Side-chain replacements in a minibinder against a PhzF family protein

The binder covered a mixed surface on its target, a phenazine biosynthesis protein of the PhzF family: an N-terminal strand, a helix bearing aromatic and aliphatic side chains, and nearby loops.

Target sequence: MRQYIVDAFTKEIFHGNPAAVCVMDTWISDELMQKIAVENNLLETAFVVKENNYHIRWFTPGKEVDLCGHATLASAYVLSRFYDTEAGSFAFDSLSGELITT

Starting binder, 85 residues: GRILRREPDLESFTIRPDPDDPDYQILSMDLIEVYEDDDGVEREGDATLDVPTLKSLSAREAYRIFFAEAAERFGLGSIYIREVN

Predicted starting complex, target first:
């Protein structure tokens, strides 16, 4: 598992709304994901696994949530920069259904 | 009115098909623009950053264009990323 902290659209590090992004080879337990989100203590922590599409799940320190555009943008940026994914869009599968693909 | 600041709404970020051209997708994010009106009173207005990109582009290129447009059109700050060990 690799974890990234992403702070978009800020002039100084730590002055924005950072999100954590965990890129994993396989899913870990829901309990462990929740504990990681608690320890991060950020607004959201995203967990991302490539299956057919990238599957994304979002956790606050309190619970899993159904949709988070902030952490989705952060995840897409991490994947686009470091994982050099195929063809022009990400499809994320999520609890609320498939997010729009390009 | 003079723009004082722009506050991106990161939760609004989405990707949707371009209704006018099937070869394109639109990366979209809403913002609040805070401006000073002619009387010097601070006001808020809504704005949207819509960035059409070719679907055939890599994700890296599509997001590079999106962040470049955010900086060019709205003067938004950079994106910072670090790996946590």
């Amino acid at each position: 598992m690799r974890q990234y902290i992403v702070d978009a659209f800020t002039k100084e590090i730590f002055h924005g709304n950072p999100a954590a992004v965990c890129v994993m080879d396989t899913w870990i337990s829901d309990e462990l994901m929740q504990k990681i989100a608690v320890e991060n203590n950020l607004l959201e922590t995203a967990f991302v696994v490539k299956e057919n599409n990238y599957h994304i799940r979002w956790f606050t320190p309190g619970k899993e949530v159904d949709l988070c555009g902030h952490a989705t943008l952060a995840s897409a940026y991490v994947l686009s920069r470091f994982y050099d994914t195929e063809a022009g869009s990400f499809a994320f599968d999520s609890l609320s259904g498939e997010l729009i693909t390009t | 009115g003079r723009i004082l600041r722009r506050e991106p709404d990161l939760e609004s970020f989405t990707i949707r098909p371009d209704p006018d051209d099937p070869d394109y997708q639109i990366l979209s994010m809403d913002l609040i623009e805070v401006y000073e009106d002619d009387d010097g009173v601070e006001r808020e207005g809504d704005a949207t950053l819509d960035v059409p990109t070719l679907k055939s582009l890599s994700a890296r290129e599509a997001y590079r264009i999106f962040f470049a447009e955010a900086a060019e059109r709205f003067g938004l700050g950079s994106i910072y990323i670090r790996e946590v060990n």

All structures and changes in binding were computed predictions, unconfirmed by measurement. Each variant was made from the working design, meaning the best binder so far, and compared with it.

1. Following P to I at position 17 and M to W at position 29, the binder was predicted to bind less tightly. It had no reliable pose with or without these strand replacements, so contacts offered no explanation.

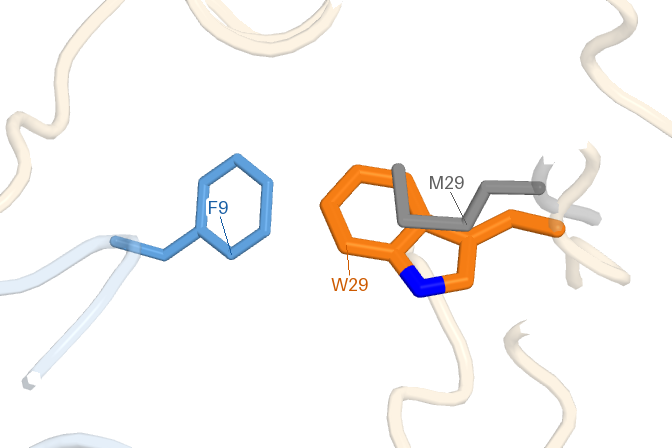
M to W at position 29 near target F9, with the old side chain gray, the new one orange and the target blue. These views use one predicted model apiece and draw its polar contacts as dashes; a bond that most other predictions lack is treated as absent in the text.

2. In the model, I to V at position 15 and G to Y at position 77 left the binder worse at binding. Trimming a strand residue and enlarging a loop glycine still gave no trustworthy pose to interpret.

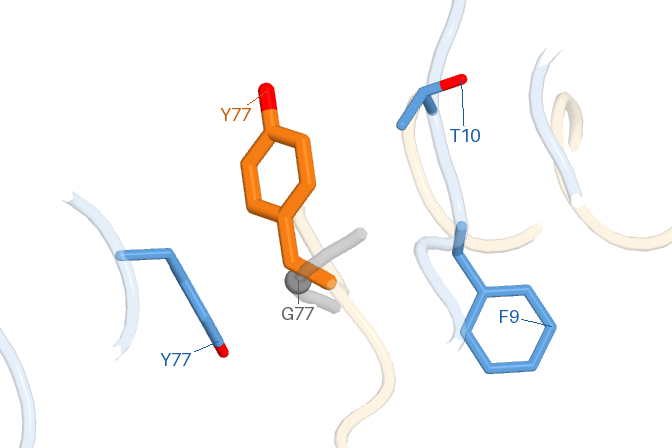
G to Y at position 77 near target F9, T10 and Y77, with the old binder laid onto the new pose.

3. With A to D at position 62 and I to F at position 81, the binder was expected to bind worse. These sat in the first helix and fifth strand, and their contacts remained uncertain.

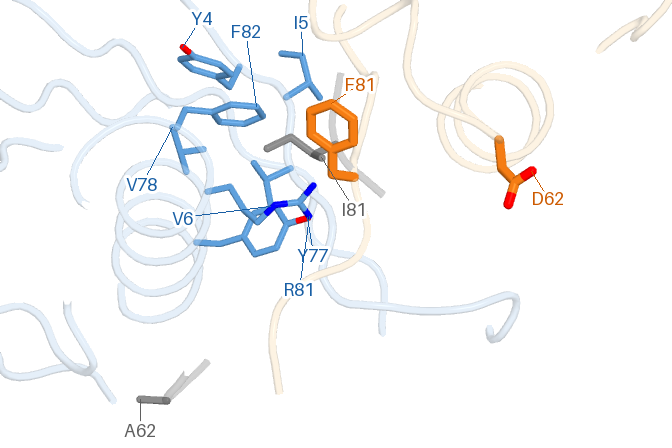
I to F at position 81 and A to D at position 62, with target Y4, V6, Y77 and F82.

4. In a word, the prediction for E to A at position 11, F to L at position 13 and F to Y at position 67 was worse. These loop and helix replacements left the docking unresolved, and the start remained the working design.

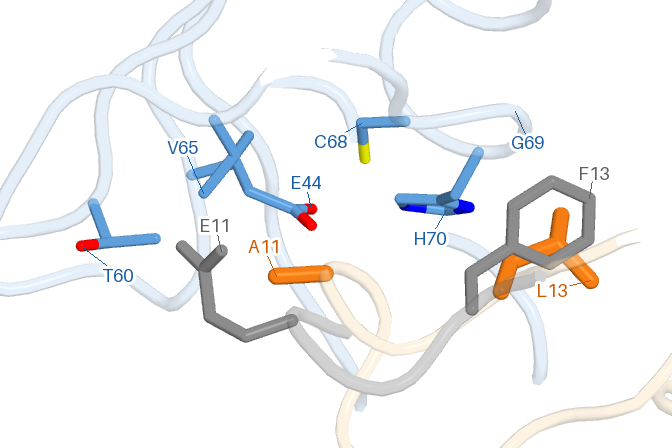
E to A at position 11 and F to L at position 13 near target E44 and H70, with the old binder laid onto the new pose.

5. E to D at position 11 and A to L at position 59 appeared beneficial to predicted binding, and a credible pose emerged. Binder D11, in a loop, hydrogen-bonded to the backbone of target H70, despite the like charge of target E44 nearby. On the binder's helix, L59 made a backbone hydrogen bond with target A87 and packed against G88 and F90. Leucine may have buried more surface than alanine could, though neither replacement was tested alone. Both were kept.

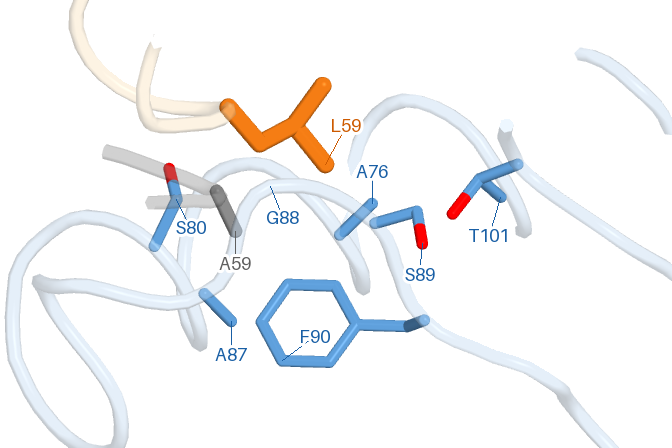
A to L at position 59 near target A87, G88 and F90.

6. After Q to R at position 25 and Y to F at position 63, the binder was predicted to bind far more tightly. Binder Q25, on the third strand, had only grazed target G88 and T102, whereas the longer arginine hydrogen-bonded to the G88 backbone. Binder F63 gave up tyrosine's hydrogen bond to the target L73 backbone, but kept its packing against L73, A76 and Y77 and added S80. Binder D11 and R60 also gained hydrogen bonds to the backbones of target G69 and T85, respectively. Both replacements were carried forward.

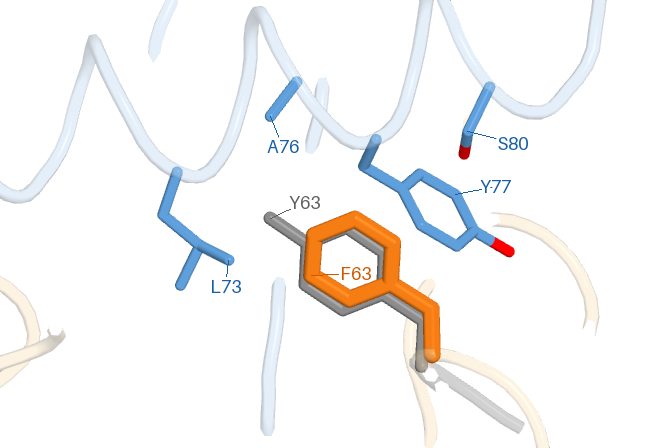
Y to F at position 63 against target L73, A76, Y77 and S80.

7. As modelled, P to D at position 8, A to R at position 70 and G to L at position 77 left binding far worse. Binder P8 and A70 had rested against target F9, which binder G77 only brushed. The variant lost its defined pose, perhaps because charged groups made poor neighbours for that aromatic ring.

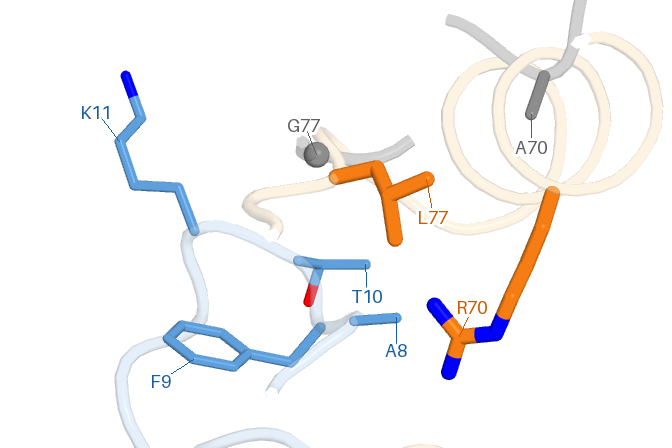
G to L at position 77 and A to R at position 70 near target F9, T10 and K11.

8. With Y to M at position 80 and R to W at position 82, expected binding was about the same. These strand positions retained their backbone hydrogen bonds with target D7 and I5. Methionine covered target T10 and I13 as tyrosine had, while tryptophan touched target I5 but lost F14. Backbone pairing probably mattered more here than side-chain identity. Neither replacement was kept.

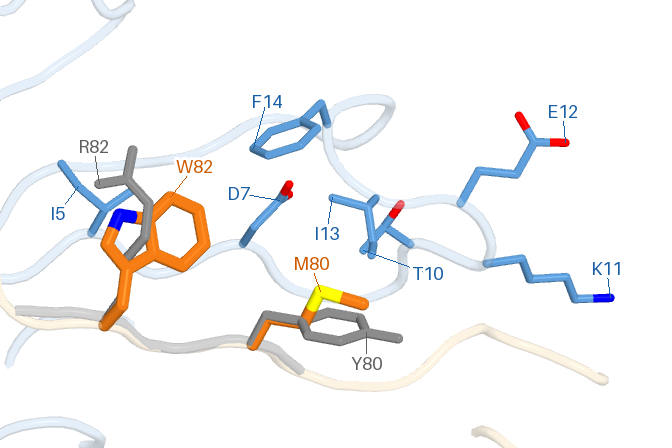
Y to M at position 80 and R to W at position 82 near target I5, D7, T10 and I13.

9. The short verdict on F to Y at position 13 and L to Y at position 59 was much worse predicted binding. Binder Y13 still touched target L73, and binder Y59 kept target A87 and F90 while adding S89. The contacts did not explain the drop.

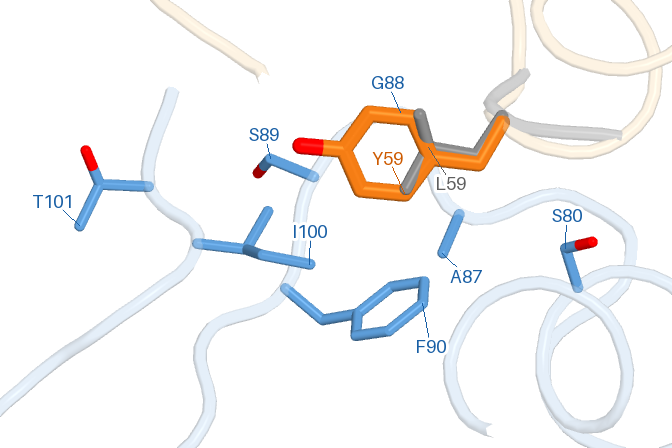
L to Y at position 59 near target A87, S89 and F90.

10. I to R at position 79 and E to R at position 83 appeared highly detrimental to computed binding. Binder R79 hydrogen-bonded to target Y77 but lost isoleucine's packing against V6 and A8. At position 83, a salt bridge with target R2 became a pairing of like charges. Binder D11, R60 and F63 also lost contacts, suggesting that the disruption spread beyond the strand.

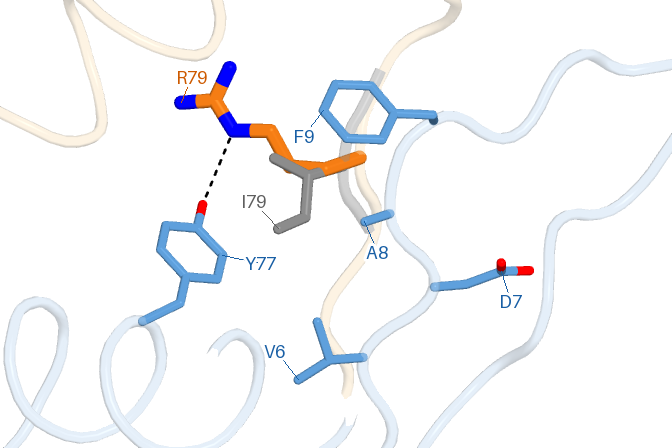
I to R at position 79 near target V6, A8 and Y77.

11. Following L to K at position 59 and E to K at position 83, the binder was predicted to hold far less tightly. No dependable pose remained. Lysine was probably a poor substitute both for the leucine against target F90 and for the glutamate paired with target R2.

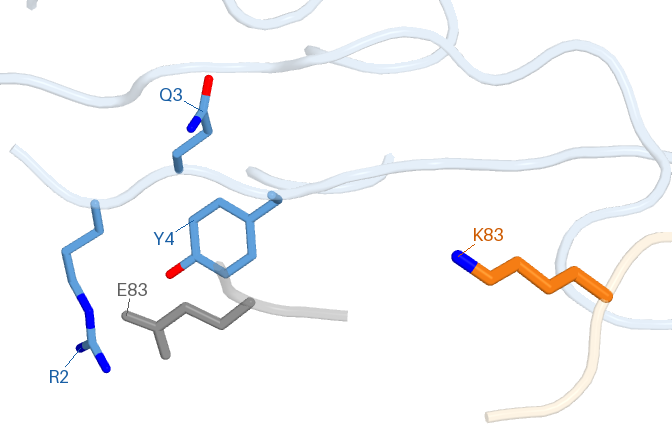
E to K at position 83 near target R2, Q3 and Y4, with the variant laid onto the earlier pose.

12. In the model, F to V at position 13 and G to A at position 75 made binding much worse. Valine still reached target L73, but binder A75 lost glycine's backbone hydrogen bond to target K11, and binder R60 lost its bond to target T85. Either a smaller side chain at 13 or a less flexible loop at 75 could have been responsible.

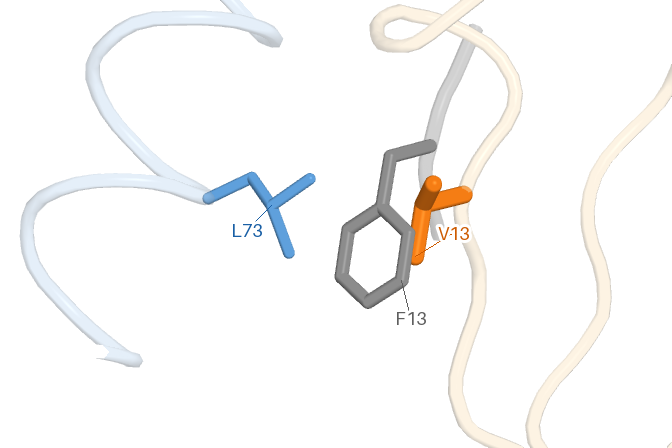
F to V at position 13 beside target L73.

13. With F to Y at position 63, R to D at position 64 and Y to E at position 80, the binder was expected to bind better. Binder R64 had made no lasting contact, whereas aspartate formed a salt bridge with target R81, a plausible but unisolated source of the gain. Binder Y63 packed as phenylalanine had, and E80 kept the backbone pairing with target D7 while giving up T10 and I13. Elsewhere, binder L10 gained target N17, and binder R82 lost target F14. All three replacements entered the working design.

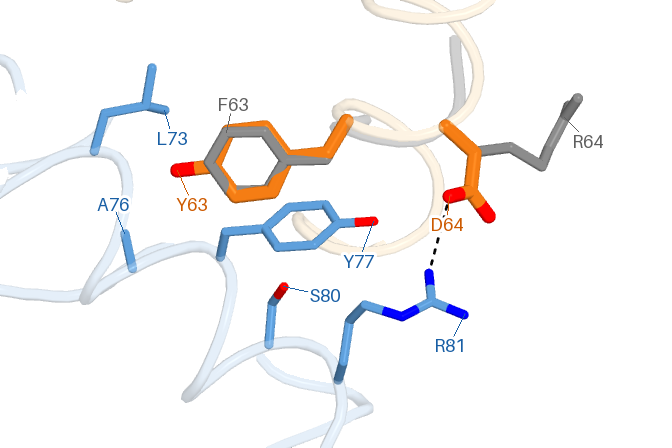
F to Y at position 63 and R to D at position 64 near target L73, Y77 and R81.

14. Put briefly, the prediction for F to I at position 66 and E to K at position 83 was far worse. The binder could no longer be placed reliably. Charge reversal opposite target R2 was again a suspect, although binder F66, which had no stable target contact, may have supported the fold.

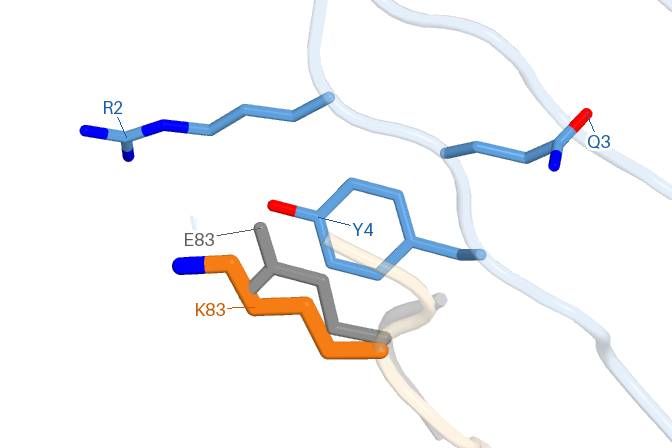
E to K at position 83 near target R2, Q3 and Y4.

15. F to Q at position 13 and Y to F at position 63 appeared very harmful to modelled binding. Glutamine traded packing against target L73 for a hydrogen bond to Y77, and binder L10 and D11 lost contacts with target A8 and G69, respectively. Position 63 kept its partners and had accepted phenylalanine before, so the missing ring at 13 seemed the likelier cause.

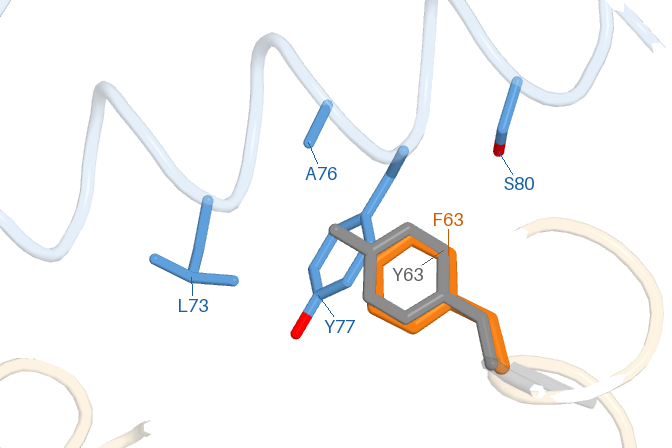
Y to F at position 63 beside target L73, A76, Y77 and S80.

16. After L to S at position 59 and D to Y at position 64, the binder was predicted to bind much more weakly. Its pose became uncertain, plausibly because small, polar serine could not cover target F90 and tyrosine could not form the salt bridge with target R81.

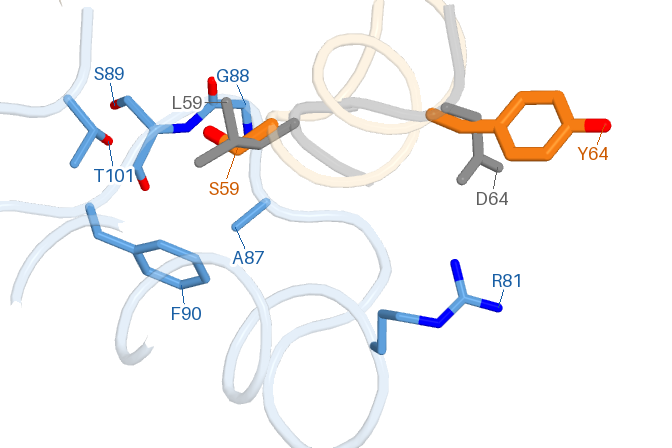
L to S at position 59 and D to Y at position 64 near target R81 and F90, with the variant laid onto the earlier pose.

17. As computed, R to E at position 60 and E to L at position 80 left the binder far worse at binding. Binder R60 had hydrogen-bonded to the target T85 backbone and formed a salt bridge with E86, while glutamate merely lay against target S80 and R81. Binder L10 also lost target N17. Leucine restored packing against target T10 and I13, apparently too little to compensate.

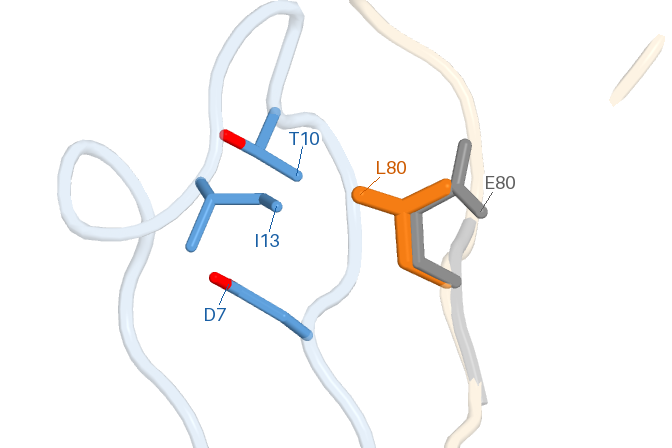
E to L at position 80 near target D7, T10 and I13.

18. With S to E at position 58 and I to K at position 79, binding was expected to be far worse, and no convincing pose survived. Binder S58 had touched target E86, where glutamate risked repulsion. Binder I79 had nestled against target V6, A8 and Y77, a patch probably ill suited to a charge.

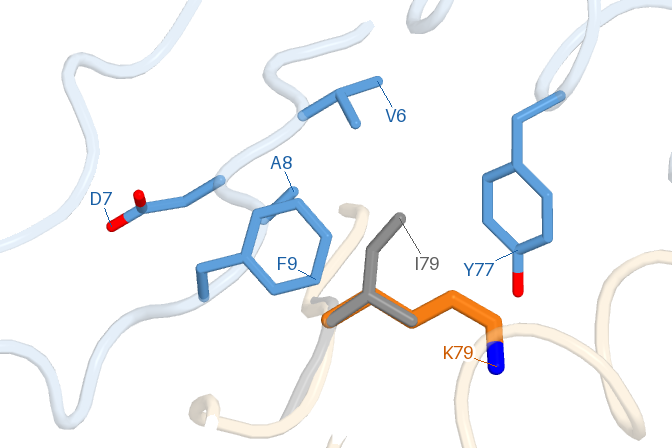
I to K at position 79 near target V6, A8 and Y77.

Variant 13 was the best overall, with far better predicted binding than the start. It differed from the start by carrying D11, R25, L59, D64 and E80.

Final binder: GRILRREPDLDSFTIRPDPDDPDYRILSMDLIEVYEDDDGVEREGDATLDVPTLKSLSLREAYDIFFAEAAERFGLGSIEIREVN

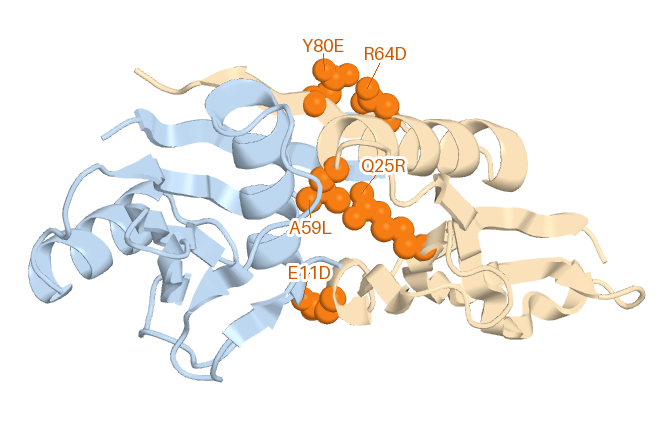
The final complex, with the target pale blue, the binder pale orange and side chains that differ from the start as orange spheres.

The predictions favored a binder whose residues 78 to 84 paired with the target's N-terminal strand through backbone hydrogen bonds, with hydrophobic I79 and I81 against target V6 and Y77. They also favored leucine at 59 against target F90, phenylalanine at 13 against target L73, an aromatic ring at 63 on the target helix, and nonpolar neighbours for target F9. Binder positions 80 and 82 seemed more tolerant.

Around that core, the preferred designs matched charges: binder E83 with target R2, binder D64 with target R81, and binder R60 with target E86. Binder D11 and R25 added hydrogen bonds to the target backbone. Because replacements always came in groups, these assignments remained inferences, but the predictions argued against reversing those paired charges, putting charges on the hydrophobic patches, or trading their packing for a hydrogen bond.